User: One arginine stands out on the strand-rich face of this bacterial SnoaL-like domain-containing protein, because so much of a small helical binder gathers around it. Here are the two chains.

Target, SnoaL-like domain-containing protein: MTALDVVRAHYAASDRGDLDGMLAPLAPDASWTEAAGSTYGGTYVGRDAIVANVFQRIGADWASFGVSVAELLDAGDTVVALGSYTGVHRATGKGMTARFTHIWRVADGRVTSFEQVADTALIVGAES

Starting binder, a 63-residue minibinder: MDERQLREIERMFAAVSREQLREMIRELGRYLDANSGGDMSEDFRRFLEAMLRAAREQYRERQ

Here is the predicted structure of the unmutated complex.
Amino acid sequence: MTALDVVRAHYAASDRGDLDGMLAPLAPDASWTEAAGSTYGGTYVGRDAIVANVFQRIGADWASFGVSVAELLDAGDTVVALGSYTGVHRATGKGMTARFTHIWRVADGRVTSFEQVADTALIVGAES
Amino acid sequence: MDERQLREIERMFAAVSREQLREMIRELGRYLDANSGGDMSEDFRRFLEAMLRAAREQYRERQ
């Protein structure tokens, strides 16, 4: 499978709300980096850490949280996604739309790393 | 945008073919043009512009 096919499977699972499907492409020791300046900023290694530090926290904090991919740039074993997050924060009721870039690295048909650059001021601005 | 991010961008394109770089340059350019409004922060726009510059530089080097 190409790196592009692997990354498309992640986003298709995301569109379904299927967390297990989103994580299925990850290598066991995959690193997942959330943007510095965001509430969830940091690098988390392996499925359990990623679930606990990223996905569970987003689910707890946001009444809705969506990912919309505008472009997938094919760079061989690297894939760059350009898109936007949308969400409504539970505590504040505020909505946001914030652009992101996701950088995926793939080896042997598995995601080895995910990095995020995002418009974090817009995300954080909805949290208070 | 920090120096680490710039090095990652440059490394990202090292193994990409000239044809793939051309396509990426076109797509990223269109994305920046289509999103020239006020809904993108200056820091985020600078990151995308750095990516485009790196892709263009790699494309030229592979003549």

The arginine is the target's Arg99. What surrounds it at the start?

Expert: Everything here, structures and outcomes alike, is computed; no assay stands behind it. In the starting model, binder Tyr31 and Asn35 hydrogen-bond to target Arg99, binder Asp39 forms a salt bridge with it, and binder Met40 and Phe44 pack against it. Nearby, binder Ser41 hydrogen-bonds to target Asp119, while binder Met12, Met24, Phe47 and Met51 cover mostly nonpolar target surface.

User: Trial 1 makes the substitution Gln20Arg in helix 2 of the binder. What does the old residue do, and what follows?

Expert: Gln20 only grazes the target's Asp74 and Gly76. With arginine there, predicted affinity is far higher, so Gln20Arg joins the parent sequence. Arg20 forms a salt bridge with target Asp74, and opposite charges meeting is the likely reason.

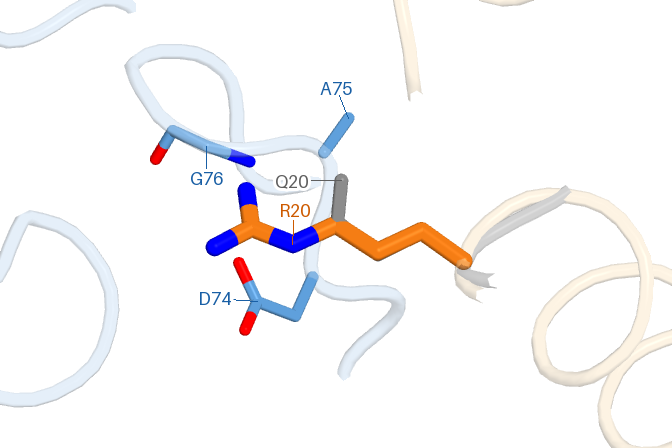
Close-up of Gln20Arg, with the old binder side chain in gray, the new one in orange, and target residues Asp74, Ala75 and Gly76 in blue. Dashes in these pictures mark polar contacts in a single prediction; a bond that most other predictions lack is treated as absent in the text.

User: Trial 2 combines Met24Arg, Met40Arg and Phe44Ala. What do those three residues touch?

Expert: Met24, in helix 2, packs on target Ala75; Met40, in a loop, on target Arg99; and Phe44, in helix 3, on target Arg99, Phe100, Val117, Ala118 and Asp119. The trio is predicted to weaken binding severely, and the parent sequence stands. The model cannot place this variant reliably, so there are no new contacts to read. Lost nonpolar surface and added positive charge near Arg99 may both matter, but the trial cannot separate them.

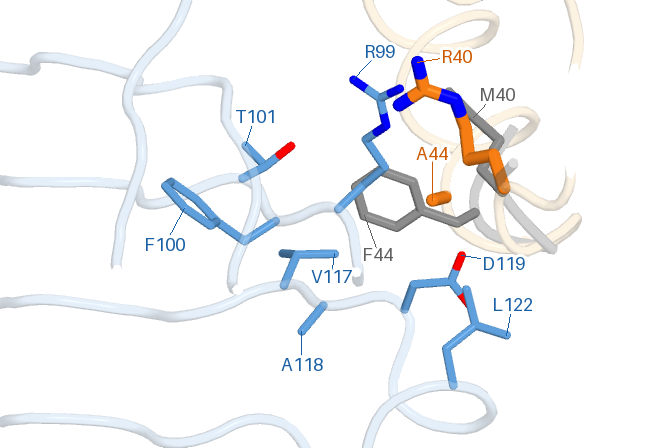
Phe44Ala and Met40Arg laid onto the earlier design's pose, near target Arg99, Phe100, Val117 and Asp119.

User: Trial 3 tests position 44 alone, with Phe44Leu. How does it do?

Expert: Phe44 has the same broad contacts as before, from target Arg99 across to Asp119. Leucine is predicted to diminish binding greatly, and it is not kept. Leu44 still packs on target Arg99 and Val117 but loses Phe100, Ala118 and Asp119, and binder Tyr31 loses its hydrogen bond to Arg99. Leucine's smaller, non-aromatic side chain probably covers too little here.

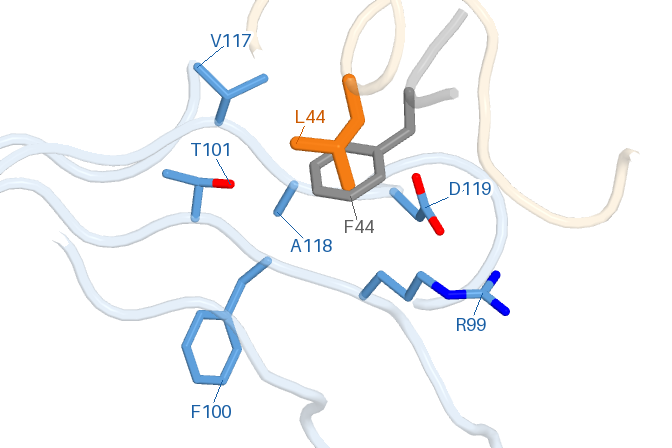
Close-up of Phe44Leu beside target Arg99, Phe100, Val117 and Asp119.

User: Trial 4 puts a polar side chain at the same place: Phe44Gln. What changes?

Expert: The phenylalanine being replaced relies on packing alone. Predicted affinity is lower with glutamine, though the drop is smaller than leucine's, and the parent sequence is unchanged. The Gln44 side chain hydrogen-bonds to the backbone of target Arg99, Phe100 and Thr101 and still packs on several neighbors. Those polar contacts perhaps do not repay the lost aromatic surface in this setting.

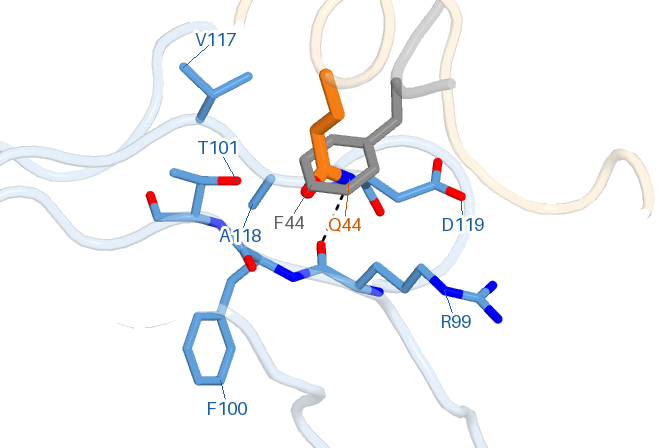
Close-up of Phe44Gln beside target Arg99, Phe100, Thr101 and Val117.

User: Trial 5 moves to helix 1 with Gln5Tyr. What is at stake there?

Expert: Gln5 hydrogen-bonds to target Glu115 and packs on it. The substitution leaves predicted binding about level, so it is not carried forward. Tyr5 packs on target Ile103, Glu115 and Val117, but binder Arg4 loses its salt bridge with Glu115. The added packing and the lost charge pairing may roughly cancel.

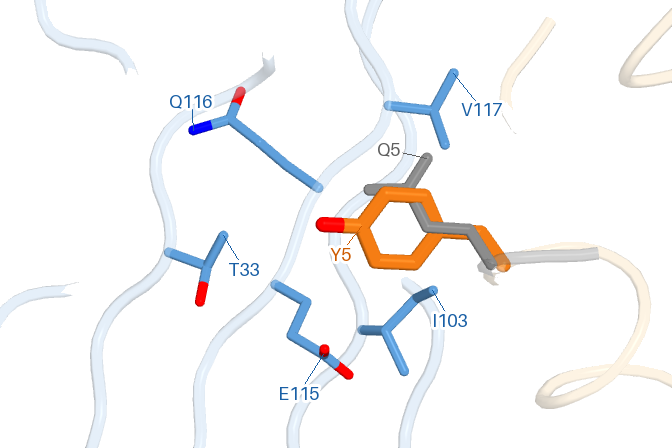
Close-up of Gln5Tyr beside target Ile103, Glu115 and Val117.

User: Trial 6 joins Arg20Trp, Phe44Glu and Phe47Met. What do the old residues contribute?

Expert: Arg20 holds its salt bridge with target Asp74, Phe44 packs around target Arg99 and Val117, and Phe47, also in helix 3, packs on target Thr101 and Val117. Together the substitutions are predicted to weaken binding by a wide margin, and none is kept. No dependable pose emerges. Losing the Asp74 salt bridge is one plausible cost, but the blame cannot be divided.

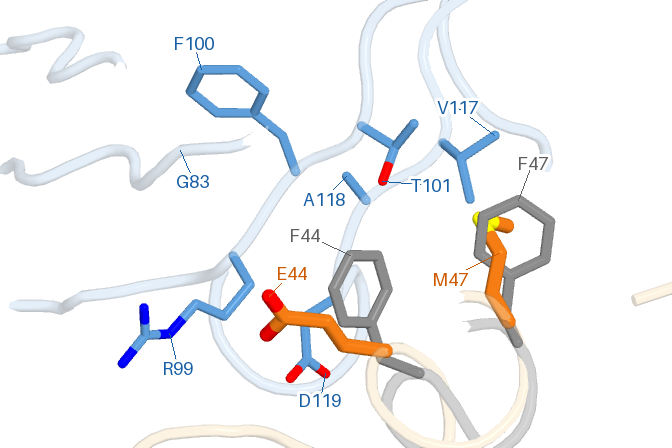
Phe44Glu and Phe47Met laid onto the earlier design's pose, near target Arg99, Thr101, Val117 and Asp119.

User: Trial 7 changes Ile9Ala, Glu27Phe and Tyr31Phe. Where do these sit?

Expert: Ile9, in helix 1, packs on target Ile103. In helix 2, Glu27 packs on target Leu73 with its charge uncomfortably near target Glu71, and Tyr31 packs on target Ala70 and Leu82 while hydrogen-bonding to Arg99. Predicted affinity falls steeply, so the parent sequence holds. The variant's placement is too uncertain to interpret. Tyr31Phe removes the hydroxyl and Ile9Ala removes bulk, yet neither effect is isolated.

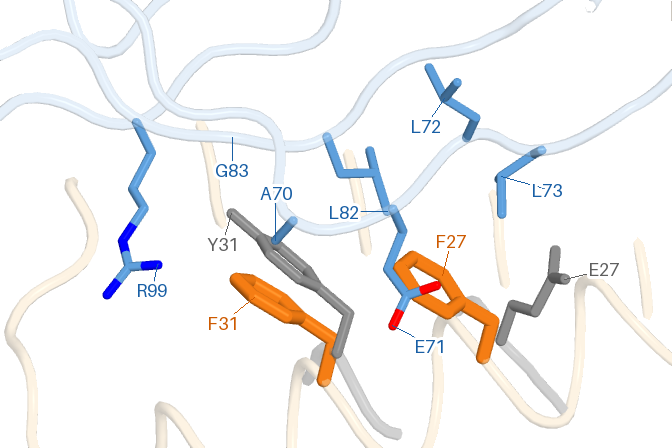
Tyr31Phe and Glu27Phe laid onto the earlier design's pose, near target Glu71, Leu73, Leu82 and Arg99.

User: Trial 8 asks about position 31 by itself: Tyr31Gln. What happens?

Expert: Tyr31 offers both an aromatic ring over target Ala70 and Leu82 and a hydrogen bond to target Arg99. Glutamine is predicted to diminish binding drastically, and it is dropped. Gln31 keeps the hydrogen bond and the Leu82 contact but loses Ala70, while binder Asn35 and Asp39 lose their contacts with Arg99. The missing ring is the likely cause, since a polar group alone does not suffice.

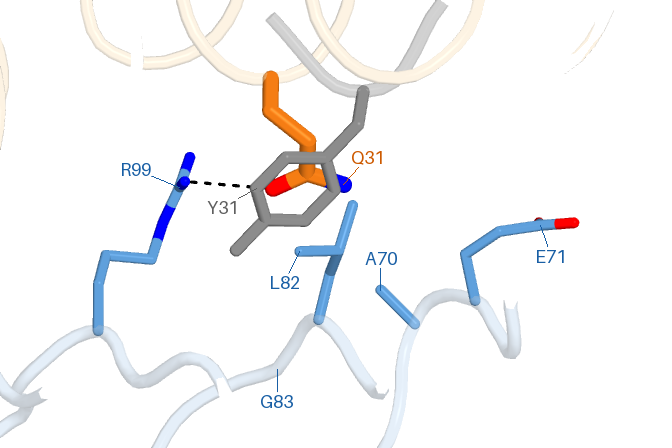
Close-up of Tyr31Gln beside target Ala70, Leu82 and Arg99.

User: Trial 9 makes Ser41Pro in the loop before helix 3. What does the serine do?

Expert: Ser41 hydrogen-bonds to target Asp119 through both its backbone and its side chain. With proline, binding is predicted to be far weaker, and serine stays. The model finds no trustworthy pose. Proline lacks the hydroxyl and stiffens the backbone, so it probably cannot replace those bonds.

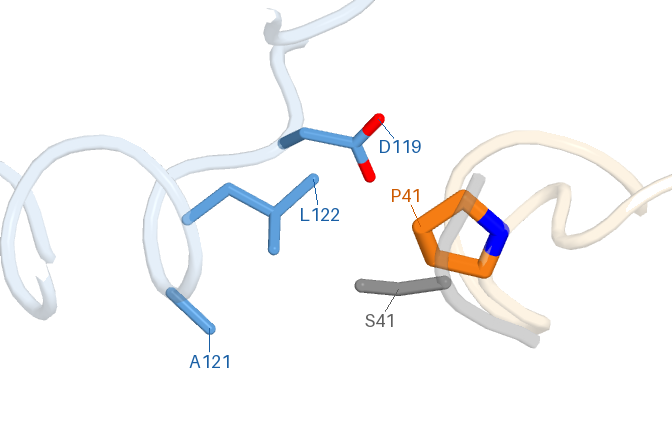
Close-up of Ser41Pro beside target Asp119, Ala121 and Leu122.

User: Trial 10 combines Gln5Tyr, Glu27Ser and Phe44Lys. What are the starting contacts?

Expert: Gln5 meets target Glu115, Glu27 lies by target Glu71 and Leu73, and Phe44 packs from target Arg99 to Asp119. The set is predicted to cut binding heavily and is not adopted. Again the pose is unreliable. Gln5Tyr alone is near neutral, so suspicion shifts to the other two or to the combination; lysine would put positive charge near Arg99.

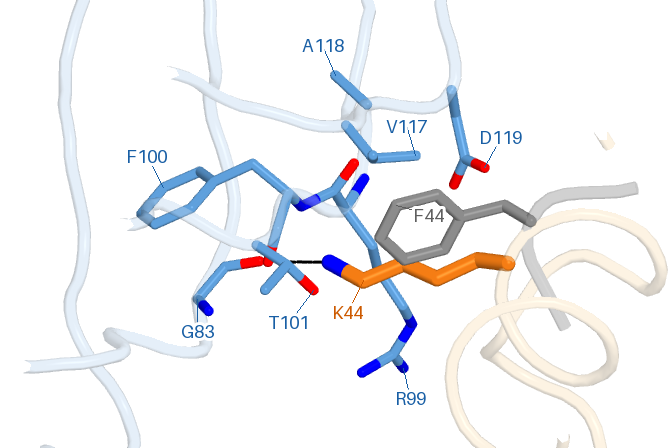
Close-up of Phe44Lys beside target Arg99, Phe100, Val117 and Asp119.

User: Trial 11 is Met51Leu in helix 3. Does Met51 do much?

Expert: In the current parent model it only brushes target Leu82. Even so, predicted affinity is lower with leucine, and methionine remains. Leu51 has no lasting target contact, and binder Glu8 loses its salt bridge with target Arg105. These contacts do not clearly explain the result.

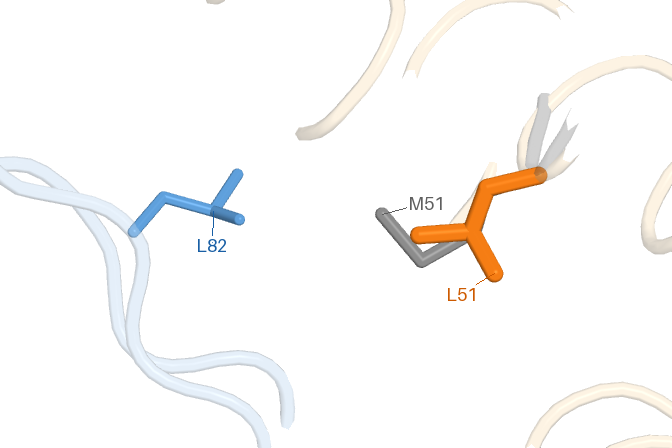
Close-up of Met51Leu beside target Leu82.

User: Trial 12 tests Met24Phe. What does Met24 cover?

Expert: It packs on target Ala75. Phenylalanine is predicted to strengthen binding, and the parent sequence now carries Phe24 as well as Arg20. Phe24 packs on target Leu73, Ala75 and Val80, while binder Leu28 gains Leu73 and Met51 gains Val80. A larger aromatic side chain seems to suit this nonpolar patch.

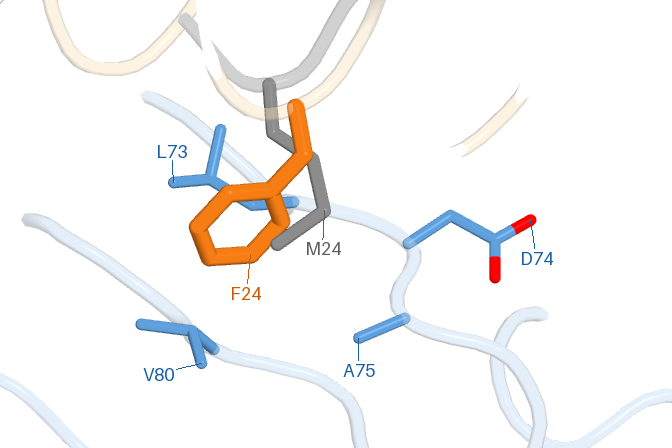
Close-up of Met24Phe beside target Leu73, Ala75 and Val80.

User: Trial 13 makes Met12Leu in helix 1. What does Met12 reach?

Expert: It packs on target Thr78, Val80 and Ile103. Leucine is predicted to weaken binding, so Met12 stays. Leu12 keeps only Thr78, probably because its side chain is shorter.

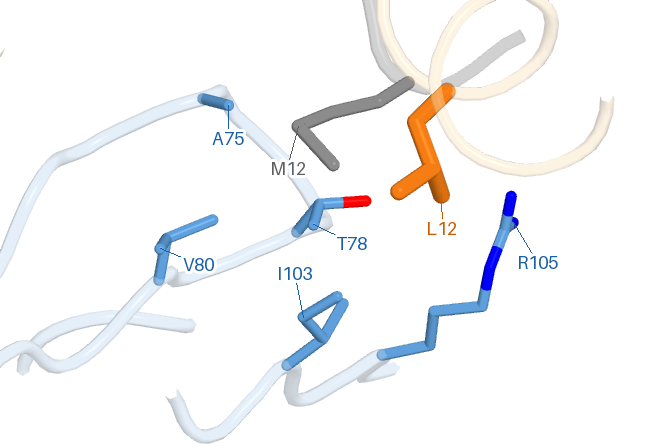
Close-up of Met12Leu beside target Thr78, Val80 and Ile103.

User: Trial 14 combines Phe24Met, Phe44Arg and Met51Trp. What do these residues hold?

Expert: Phe24 covers target Leu73, Ala75 and Val80; Phe44 spans target Arg99 to Asp119; Met51 packs on target Val80. Predicted affinity is much lower, and the parent sequence is retained. No pose can be relied on. Arginine at 44 brings positive charge close to Arg99, a possible cost that the other changes obscure.

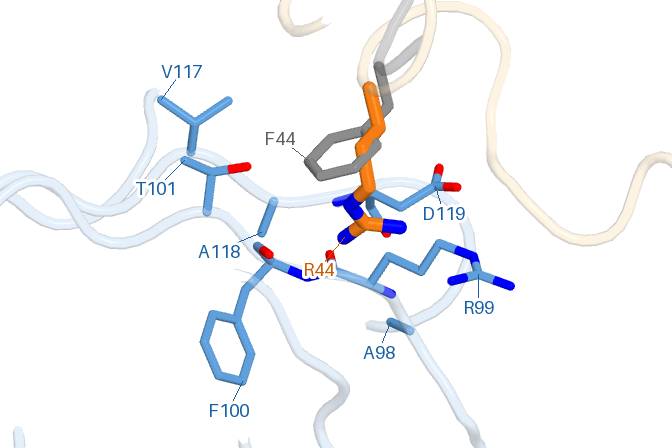
Phe44Arg laid onto the earlier design's pose, near target Arg99, Phe100, Val117 and Asp119.

User: Trial 15 returns to position 31 with Tyr31Ile. How does this one fare?

Expert: Tyr31 packs on target Leu82 and hydrogen-bonds to target Arg99. Isoleucine is predicted to diminish binding sharply, and tyrosine stays. The pose is not dependable, but isoleucine has neither an aromatic ring nor a polar group for Arg99, which fits the loss.

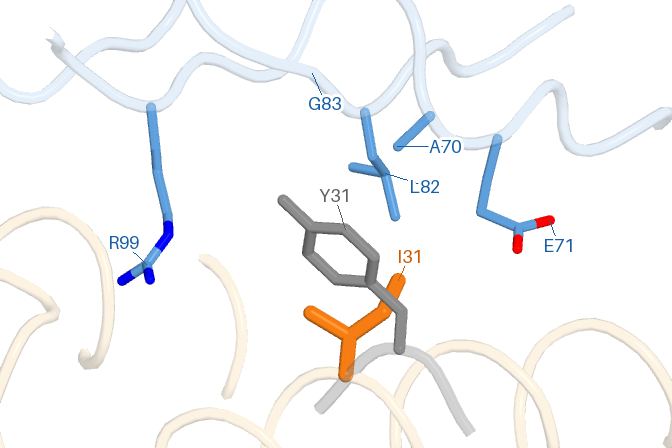
Close-up of Tyr31Ile beside target Ala70, Leu82 and Arg99.

User: Trial 16 pairs Phe47Tyr with Leu48Phe in helix 3. What do they touch?

Expert: Phe47 packs on target Thr101 and Val117; Leu48 just skims target Leu82 and Thr101. The pair is predicted to weaken binding and is left out. Tyr47 keeps its contacts and Phe48 packs more fully on Leu82 and Thr101, so the contacts do not account for the decline.

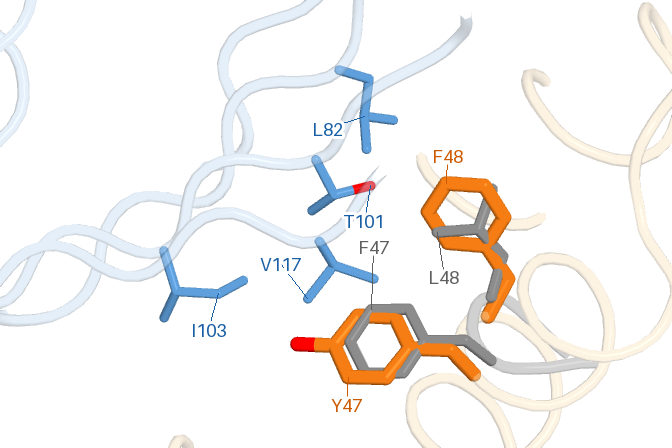
Close-up of Phe47Tyr and Leu48Phe beside target Leu82, Thr101 and Val117.

User: Trial 17 joins Glu27Arg with Phe44Gln, now beside Phe24. What is being exchanged?

Expert: Glu27 packs on target Leu73, and Phe44 covers target residues from Arg99 to Asp119. The pair is predicted to boost binding, and both enter the parent sequence. Arg27 keeps Leu73 and adds a salt bridge with target Glu71. Gln44 hydrogen-bonds to the backbone of target Arg99, Phe100 and Thr101, and to Thr101 and Asp119. Opposite charges at 27 plausibly help, but the gain belongs to the pair: Phe44Gln alone did worse in the earlier Met24 background.

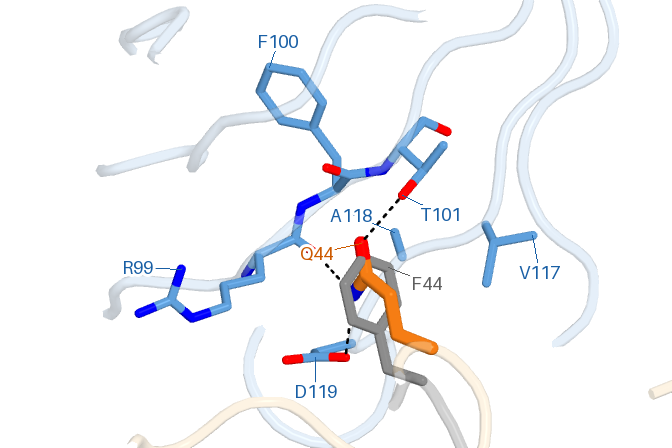
Close-up of Phe44Gln beside target Arg99, Phe100, Thr101 and Asp119.

User: Trial 18 combines Glu8Met, Ala15Gly and Arg60Asp. Which of these residues face the target?

Expert: Only Glu8 does: it packs on target Ile103 and pairs with target Arg105, but sits near the like-charged Glu115. Ala15, in a loop, and Arg60, in helix 3, have no steady contact. Predicted affinity is higher, and all three are kept. Met8 packs on Glu115, and binder Gln44 adds a hydrogen bond to the backbone of Val117. Relief from the Glu8–Glu115 repulsion may help, though no single change can be credited.

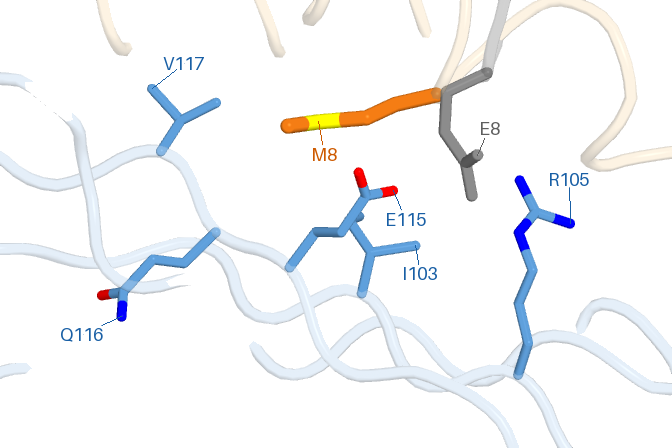
Close-up of Glu8Met beside target Ile103, Arg105 and Glu115.

User: Which design ends up best, and how does it compare with the start?

Expert: The last parent sequence does, with Met8, Gly15, Arg20, Phe24, Arg27, Gln44 and Asp60. Its predicted binding is far stronger than the starting design's.

Best design: MDERQLRMIERMFAGVSRERLREFIRRLGRYLDANSGGDMSEDQRRFLEAMLRAAREQYDERQ

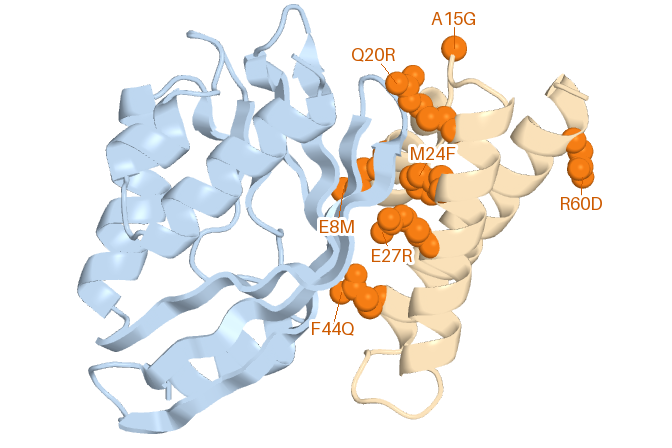
The whole final complex, with the target in pale blue, the binder in pale orange, and side chains that differ from the start as orange spheres.

User: What, then, does this target want from a binder?

Expert: The predictions favor a cluster around target Arg99. Tyrosine at binder position 31 is the clearest need, as both glutamine and isoleucine fare far worse there. Asn35 and Asp39 also engage Arg99 in the final model, but neither was varied. Ser41 is worth keeping for target Asp119, and proline there is best avoided.

Along helix 2, the predictions favor arginine at 20 facing target Asp74 and phenylalanine at 24 over target Leu73, Ala75 and Val80. Arginine at 27 suits target Glu71, though its benefit was seen only together with Gln44.

Position 44 depends on context. Phenylalanine beats leucine and glutamine in the earlier background, yet glutamine works alongside Arg27 and Phe24. Alanine, glutamate, lysine and arginine appeared there only in poor combinations, so they are doubtful rather than excluded.

For the nonpolar surface, methionine is favored over leucine at 12 and 51. Phe47 and Leu48 are better left as they are than changed together to tyrosine and phenylalanine. Position 5 tolerates glutamine or tyrosine, and Met8 is promising but untested alone.